# A nanobody against a Deinococcus DUF4926 protein: review of the substitutions

The starting design is a 122-residue nanobody (VHH) that sets its three CDR loops and part of its framework against a DUF4926 domain-containing protein from Deinococcus. All structures and binding outcomes here are computed, not measured.

Target, possibly one domain of the full protein: MTEWTSYAAGMELLDTVRLNQDLPNKGLRAGAVGVIVEVYTSPDYAYEVEFVNDDGSTNVMLPLRQEQLDPM

Starting design: QVQLVESGGGLVQAGGSLRLSCAASGLTFNIILVGWFRQAPGKEREFVAAIAGSGHLIYADSVKGRFTISRDNSKNTQYLQMNSLKPEDTAVYYCAAFLLSPDNPLEIDIYWGQGTQVTVSS

Residues are numbered sequentially along each chain, not by an antibody scheme. The binder's CDR1 lies over target V35, E50 and V52 and reaches G56 and N59. CDR2 hydrogen-bonds to target E50 and E38 and covers L13, V37 and M61. CDR3 rests on target T16, V33, V35 and V52, while framework residues F37 and F47 meet target L14.

Every substitution is in the binder. Each mutant is built from, and compared with, the best design so far, called the parent sequence.

## 1. F29S, I31W, L33P, S54N

In CDR1, F29 rests on target G56, the I31 backbone bonds to target N59, and L33 grazes target L14, V35 and V37. In CDR2, S54 hydrogen-bonds to target E50 through both backbone and side chain.

In this mutant, the binder's predicted hold on the target is far weaker. No reliable pose emerges. Proline may distort the end of CDR1, but the four substitutions cannot be judged separately.

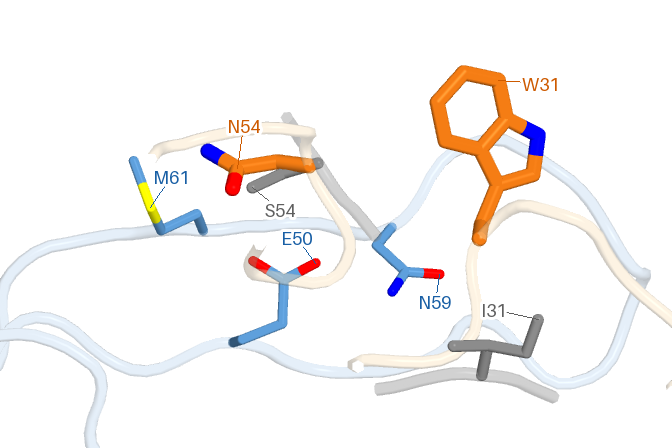
S54N and I31W are overlaid on the parent's pose near target E50, N59 and M61, with old side chains gray, new ones orange and target residues blue. The close-ups each come from a single predicted structure, whose polar contacts are dashed; the text counts only contacts that most of the models share.

## 2. S54H

This substitution replaces the small hydroxyl that bonds to target E50 with an imidazole ring.

Per the model, binding moves downward relative to the parent sequence. H54 keeps the backbone bond and leans on target T58 and N59, but the side-chain bond to E50 is gone. The added contact apparently does not repay that loss.

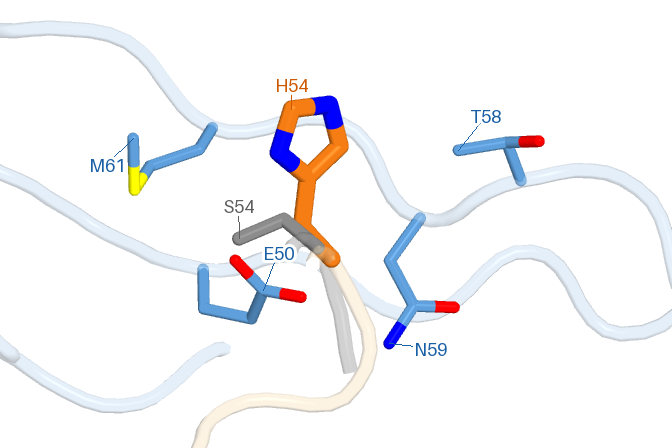
S54H is shown with target E50, T58, N59 and M61.

## 3. A52L

The methyl group of binder A52, in CDR2, sits against target E50.

Leucine is predicted to make the binder much less sticky, and the complex has no dependable pose. A larger hydrophobic side chain probably crowds the glutamate and disturbs its hydrogen bonds with CDR2.

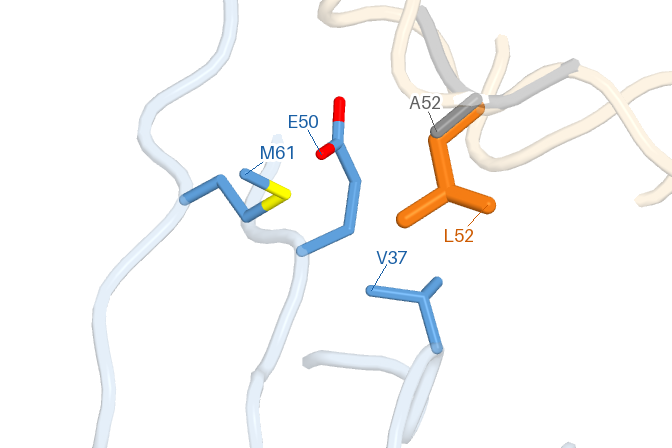
A52L is overlaid on the parent's pose near target V37, E50 and M61.

## 4. L33I, G53K, L106I, I108T

Binder L33 lightly touches target L14, V35 and V37, and the G53 backbone bonds to target E50. In CDR3, L106 rests on target V33, and I108 covers target T16, V33 and V35.

In predicted binding, the advantage goes to the parent sequence by a wide margin. The mutant cannot be placed with confidence. Lysine might seem a good partner for glutamate, but the turn may need glycine's compactness. That remains a guess with three other changes present.

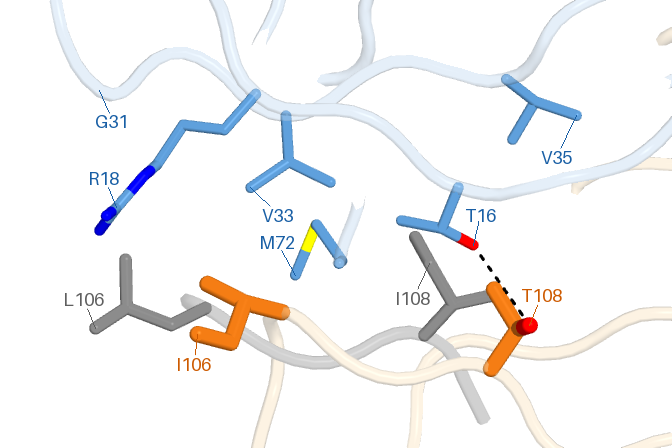
L106I and I108T are shown with target T16, R18, V33, V35 and M72.

## 5. F29L, L33R, S54D, F98L

Binder F29 contacts target G56, and S54 bonds to target E50. Binder L33 and CDR3's F98 both skim target L14 and V35.

Set against the parent sequence, this mutant's computed binding is far inferior, with no trustworthy pose. Arginine brings charge to a hydrophobic patch, and aspartate puts a negative charge beside target E50. Either could contribute.

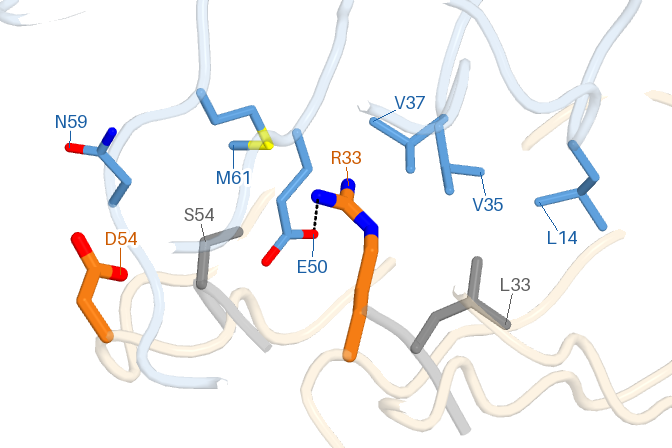
L33R and S54D are shown with target L14, V35, V37, E50, N59 and M61.

## 6. L33D

Here only binder L33 changes, exchanging its light contact with target L14, V35 and V37 for a carboxylate.

The mutant's predicted hold is far weaker, and no convincing pose is found. Even a lightly touching residue can matter. Aspartate would likely lose water among these nonpolar side chains without gaining a partner, and leucine may also support the binder's own loops.

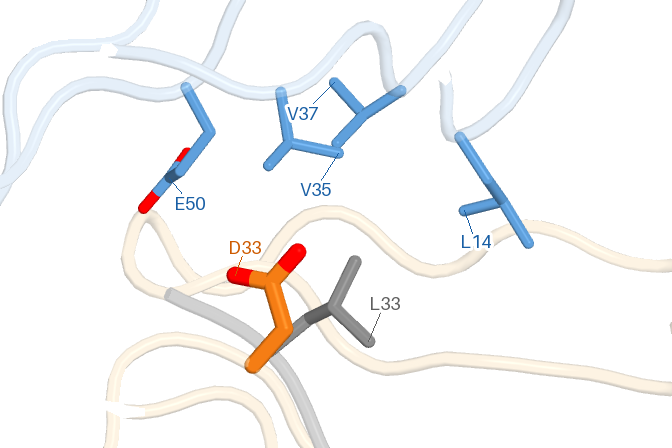
L33D is overlaid on the parent's pose near target L14, V35, V37 and E50.

## 7. F29D, A52F, S54N, I58L

Binder F29 meets target G56, A52 and S54 engage target E50, and CDR2's I58 lies on target L13 and V37.

Modelled binding moves downward, and the pose shifts. F52 spreads over target V35, V37 and E50, while N54 bonds to target E50 and T58. L58 keeps only target V37, and D29 just brushes target D55.

Elsewhere, binder L33, H56 and F98 gain contacts with target L14, E50 and T16, respectively. However, binder I31 loses its bond to target N59, and I32 leaves target V35 and E50. Bulk at position 52 seems to fit only at the cost of the original seating.

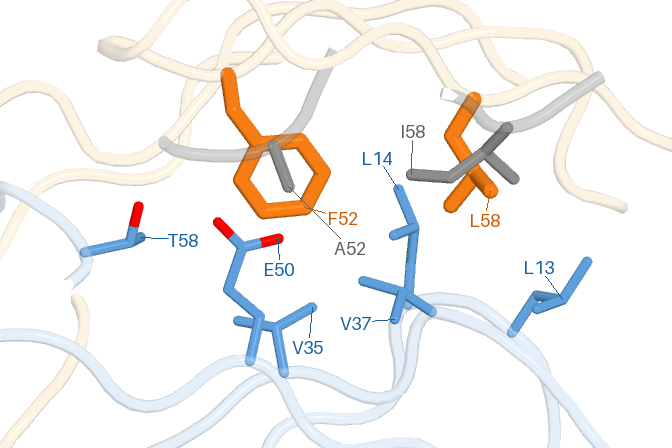
A52F and I58L are shown with target L13, L14, V35, V37, E50 and T58.

## 8. S54T

Binder S54 bonds to target E50 through its backbone and hydroxyl. Threonine adds a methyl group to that side chain.

The substitution is predicted to make the binder stickier. T54 retains the hydrogen bonding and also nestles against target E50, N59 and V60. It probably helps by filling space while keeping the hydroxyl that histidine lacked.

Binder L33 also settles onto target V35, I108 reaches target G34, and the L106 backbone bonds to target R18, although L100 leaves target V33. S54T is carried forward.

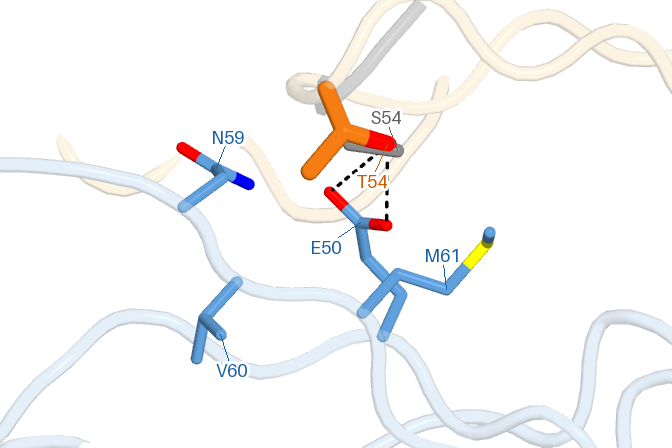
S54T is shown with target E50, N59, V60 and M61.

## 9. N30D, G53K, L100M, I108K

Binder N30 now grazes target V52 and G56, and the G53 backbone bonds to target E50. In CDR3, L100 rests on target V52, and I108 on target T16, V33 and G34.

The predicted advantage lies heavily with the parent sequence, and the mutant has no credible pose. G53K again appears in a large loss, though never alone. Lysine at 108 also seems a poor match for a largely nonpolar surface.

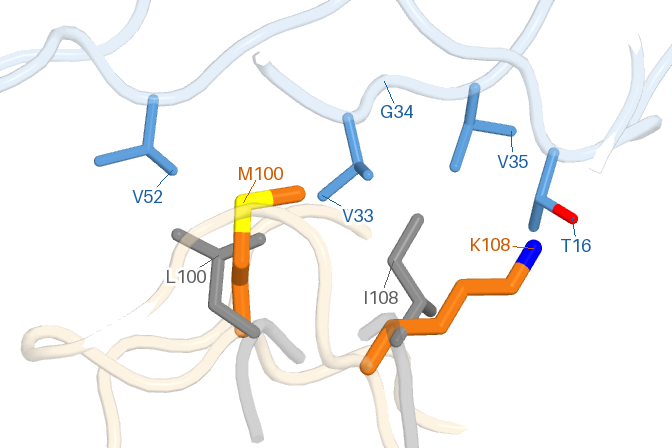
I108K and L100M are overlaid on the parent's pose near target T16, V33, G34, V35 and V52.

## 10. F29N, I31V, P105R, I108V

In the current parent, F29 has no persistent target contact, and the I31 backbone bonds to target N59. CDR3's P105 skims target V33, while I108 covers target T16, V33 and G34.

Against the parent sequence, this mutant's computed binding is superior. R105 hydrogen-bonds to the backbone of target V52 and N53. V108 sits on target T16 and V35, V31 preserves the backbone bond, and N29 brushes target V52 and G56. Binder L100 moves from target V52 to V33, and L33 loosens from target V35.

Arginine's reach and hydrogen-bond donors suit exposed backbone carbonyls, making it a plausible contributor, but its effect is not isolated. All four substitutions are carried forward.

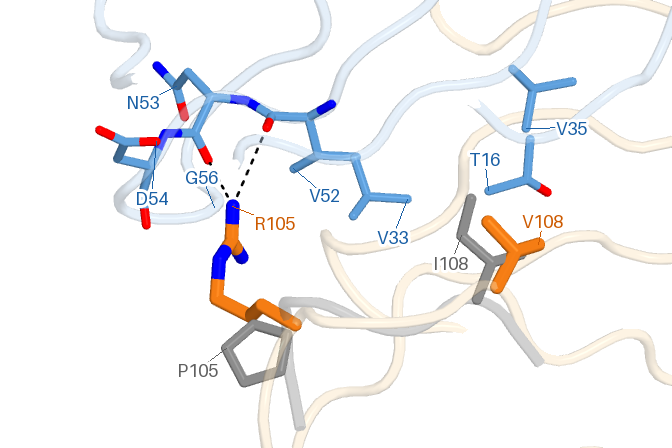
I108V and P105R are shown with target T16, V33, V35, V52, N53 and D54.

## 11. L106T

Binder L106 now makes only glancing contact with target V33 and M72.

With threonine, the predicted hold is essentially unchanged. T106 touches the same residues and target R18, all lightly. Leucine's hydrophobic bulk seems to add little at this edge, and the parent sequence stays.

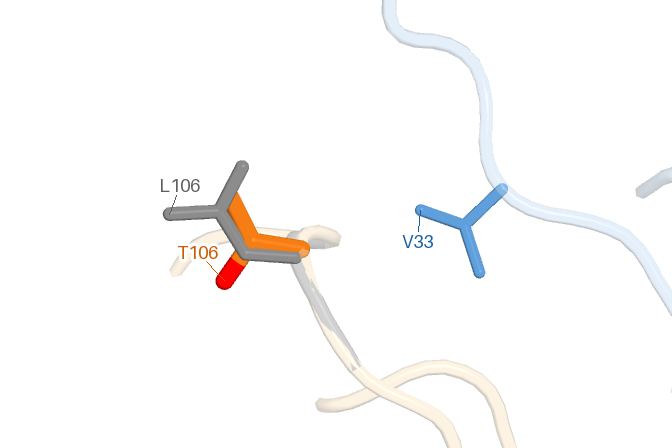
L106T is shown with target V33.

## 12. N29A, L33Y, L100I, R105F

Binder N29 brushes target V52 and G56, and L33 skims target L14, V35 and V37. L100 rests on target V33, and R105 bonds to the backbone of target V52 and N53.

Per the model, binding moves sharply downward, leaving no reliable pose. Phenylalanine cannot make arginine's hydrogen bonds, and tyrosine may crowd position 33. Their shares of the loss are unknown.

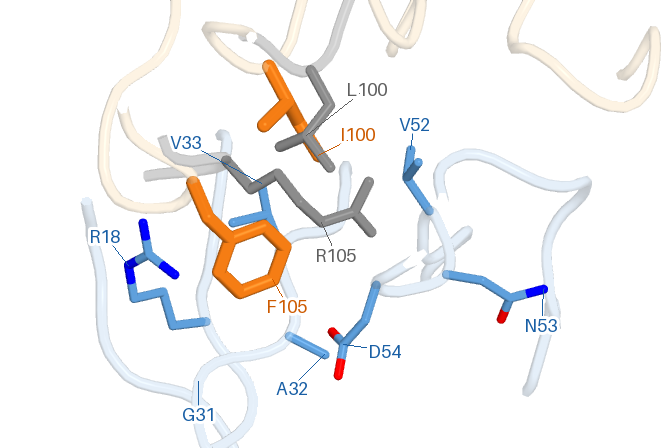
R105F and L100I are shown with target R18, V33, V52, N53 and D54.

## 13. L106D

Binder L106, in loose contact with target V33 and M72, gives way to a negative charge.

The binder is predicted to be no more or less sticky, even though D106 forms a salt bridge with target R18. An exposed ion pair may barely repay the water it displaces. The parent sequence is retained.

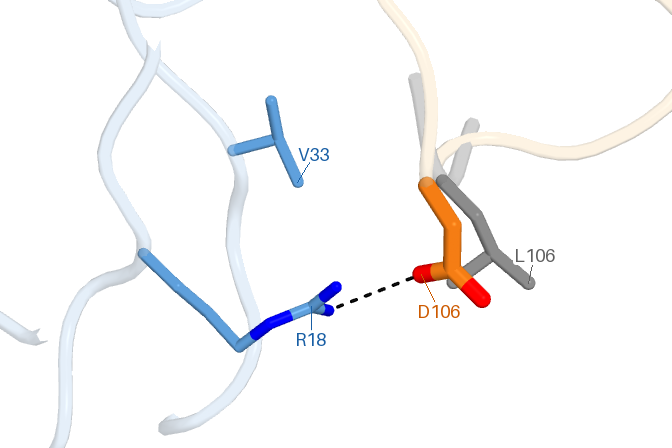
L106D is shown with target R18 and V33.

## 14. A52R, L100I, R105S, L106D

Binder A52 lies against target E50, and L100 against target V33. R105 bonds to the backbone of target V52 and N53, and L106 grazes target V33 and M72.

Predicted binding strongly favors the parent sequence, and the mutant's placement is uncertain. L106D was neutral alone, so suspicion falls on the others. Arginine may be too large for position 52 despite its complementary charge, and serine probably lacks the reach needed at 105.

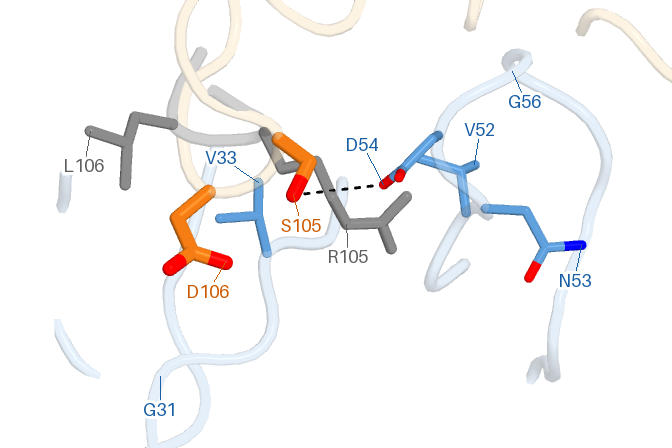
R105S and L106D are shown with target V33, V52, N53, D54 and G56.

## 15. I32Q, T54S, R105Y, L106F

CDR1's I32 lies on target V35 and E50. Binder T54 bonds to target E50 and fits against N59, V60 and M61. R105 holds the backbone of target V52 and N53, while L106 skims target V33 and M72.

Set against the parent sequence, this mutant's modelled binding is far inferior. Q32 bonds to the backbone of target V33 and contacts G34, V35 and V52. S54 keeps its hydrogen bonds but lacks threonine's packing, and Y105 and F106 touch the target only lightly. Binder L33 gains target V35, but V108 loses it, and A52 leaves target E50.

The losses at 54 and 105 likely outweigh the new contacts, and glutamine's own effect cannot be separated.

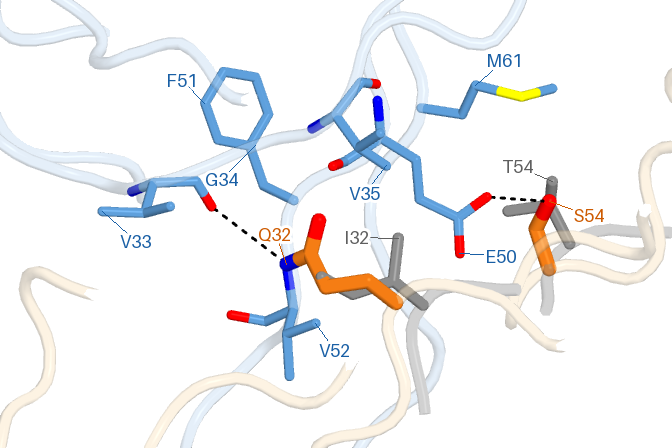
I32Q and T54S are shown with target V33, G34, V35, E50, V52 and M61.

## 16. A52W

Binder A52, still against target E50, takes the largest side chain available.

The predicted hold is far weaker, with no dependable pose. Together with the leucine mutant, and the combinations containing phenylalanine or arginine, this suggests that the parent's pose leaves little room beyond a methyl group.

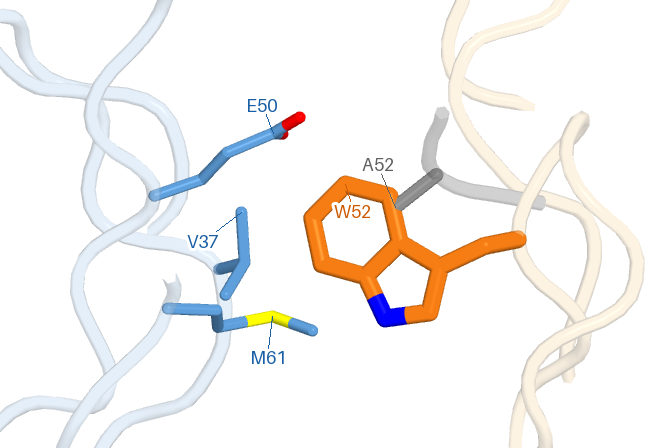
A52W is shown with target V37, E50 and M61.

## 17. N29T, V31W, E107F, V108S

Binder N29 brushes target V52 and G56, and the V31 backbone bonds to target N59. In CDR3, E107 grazes target V33, and V108 sits on target T16 and V35.

Computed binding moves far downward. W31 retains the backbone bond, while T29 and F107 make only faint contacts. S108 hydrogen-bonds to target T16 but gives up valine's packing. Binder L100 gains target V52, yet the unchanged R105 loses its bonds to target V52 and N53. CDR3 appears less well seated, though no single substitution can be blamed.

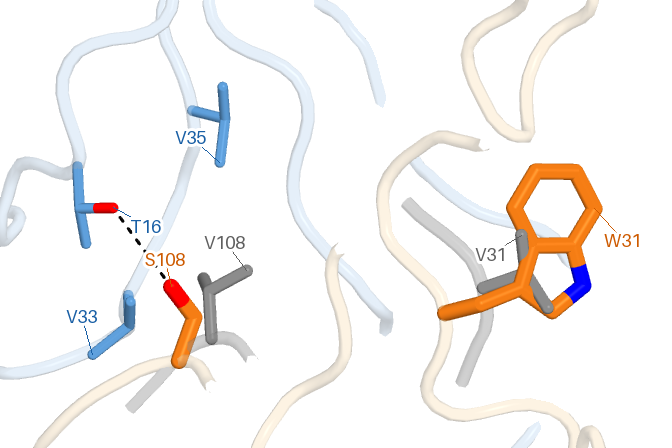
V108S and V31W are shown with target T16, V33 and V35.

## 18. T54K, I58P, L106F, V108G

Binder T54 engages target E50, N59, V60 and M61, and I58 covers target L13 and V37. L106 skims target V33 and M72, and V108 rests on target T16 and V35.

These substitutions are predicted to make the binder much less sticky, and no convincing pose remains. Lysine removes the fitted hydroxyl, proline may disrupt the strand leaving CDR2, and glycine removes a packing side chain. The damage may well be shared.

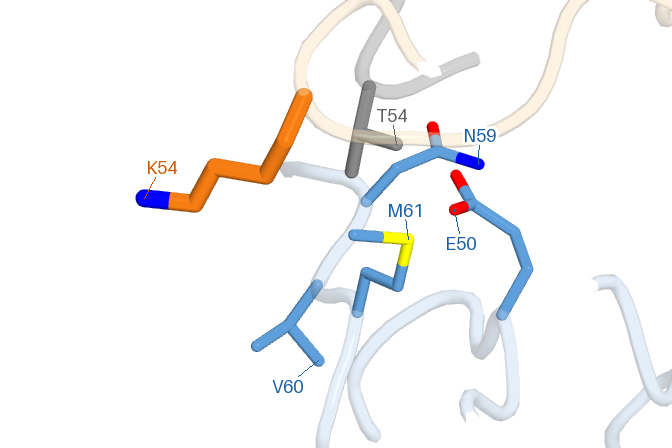
T54K is overlaid on the parent's pose near target E50, N59, V60 and M61.

## 19. N29Y, N104T, L106D, D109N

Binder N29 lightly touches target V52 and G56, and L106 does the same at target V33 and M72. CDR3's N104 and D109 have no lasting target contact.

In predicted binding, the advantage goes to the mutant. Y29 lies against target G56 and S57, and binder N30 gains a backbone-to-backbone hydrogen bond with target G56. D106 only grazes target R18, V33 and M72, while T104 and N109 still make no steady contact.

The aromatic ring may steady CDR1 against the target loop, but it is not tested alone, and contacts explain nothing about positions 104 and 109. All four substitutions are kept.

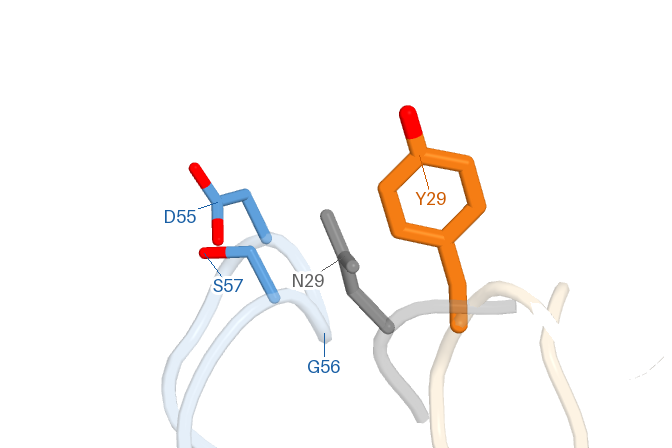
N29Y is shown with target D55, G56 and S57.

## The resulting design

Mutant 19 is the best overall, with a confidently modelled interface and far better predicted binding than the starting design. Relative to the start, it carries F29Y, I31V, S54T, N104T, P105R, L106D, I108V and D109N.

Final sequence: QVQLVESGGGLVQAGGSLRLSCAASGLTYNVILVGWFRQAPGKEREFVAAIAGTGHLIYADSVKGRFTISRDNSKNTQYLQMNSLKPEDTAVYYCAAFLLSPDTRDEVNIYWGQGTQVTVSS

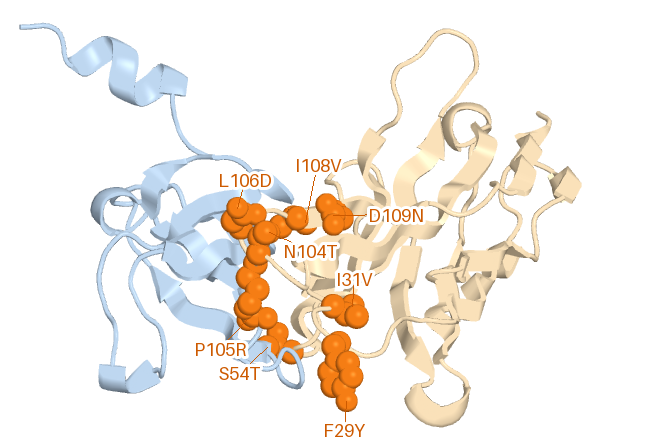
The whole final complex shows the target in pale blue and the binder in pale orange, with side chains that differ from the start as orange spheres.

## What this target wants from a binder

The predictions favor a compact CDR2 around target E50: alanine at binder position 52, the backbone bond from G53, and threonine at 54 for both hydrogen bonding and packing. S54T is the only gain traced to a single substitution. Beside these, binder H56 bonds to target E38 and the V37 backbone.

They also favor nonpolar cover for the target's hydrophobic face. Binder I32 and V108 meet target V35, L100 meets target V33, and F37, F47 and I58 cover target L13, L14 and V37. Binder L33 is best left in place, since every mutant that replaces it fares far worse.

Along the target stretch from V52 to N59, the favored designs rely on hydrogen bonds involving the backbone. Binder R105 reaches the backbone of target V52, N53 and D54, while binder N30 and V31 use their own backbones, with Y29 lying alongside. Support for these choices comes only from combined substitutions.

The predictions discourage bulk at binder position 52, histidine at 54 and aspartate at 33. Less directly, they discourage lysine at 53, polar residues or glycine at 108, and removal of R105. Position 106 tolerates threonine or aspartate, but a salt bridge from there to target R18 brings no predicted gain.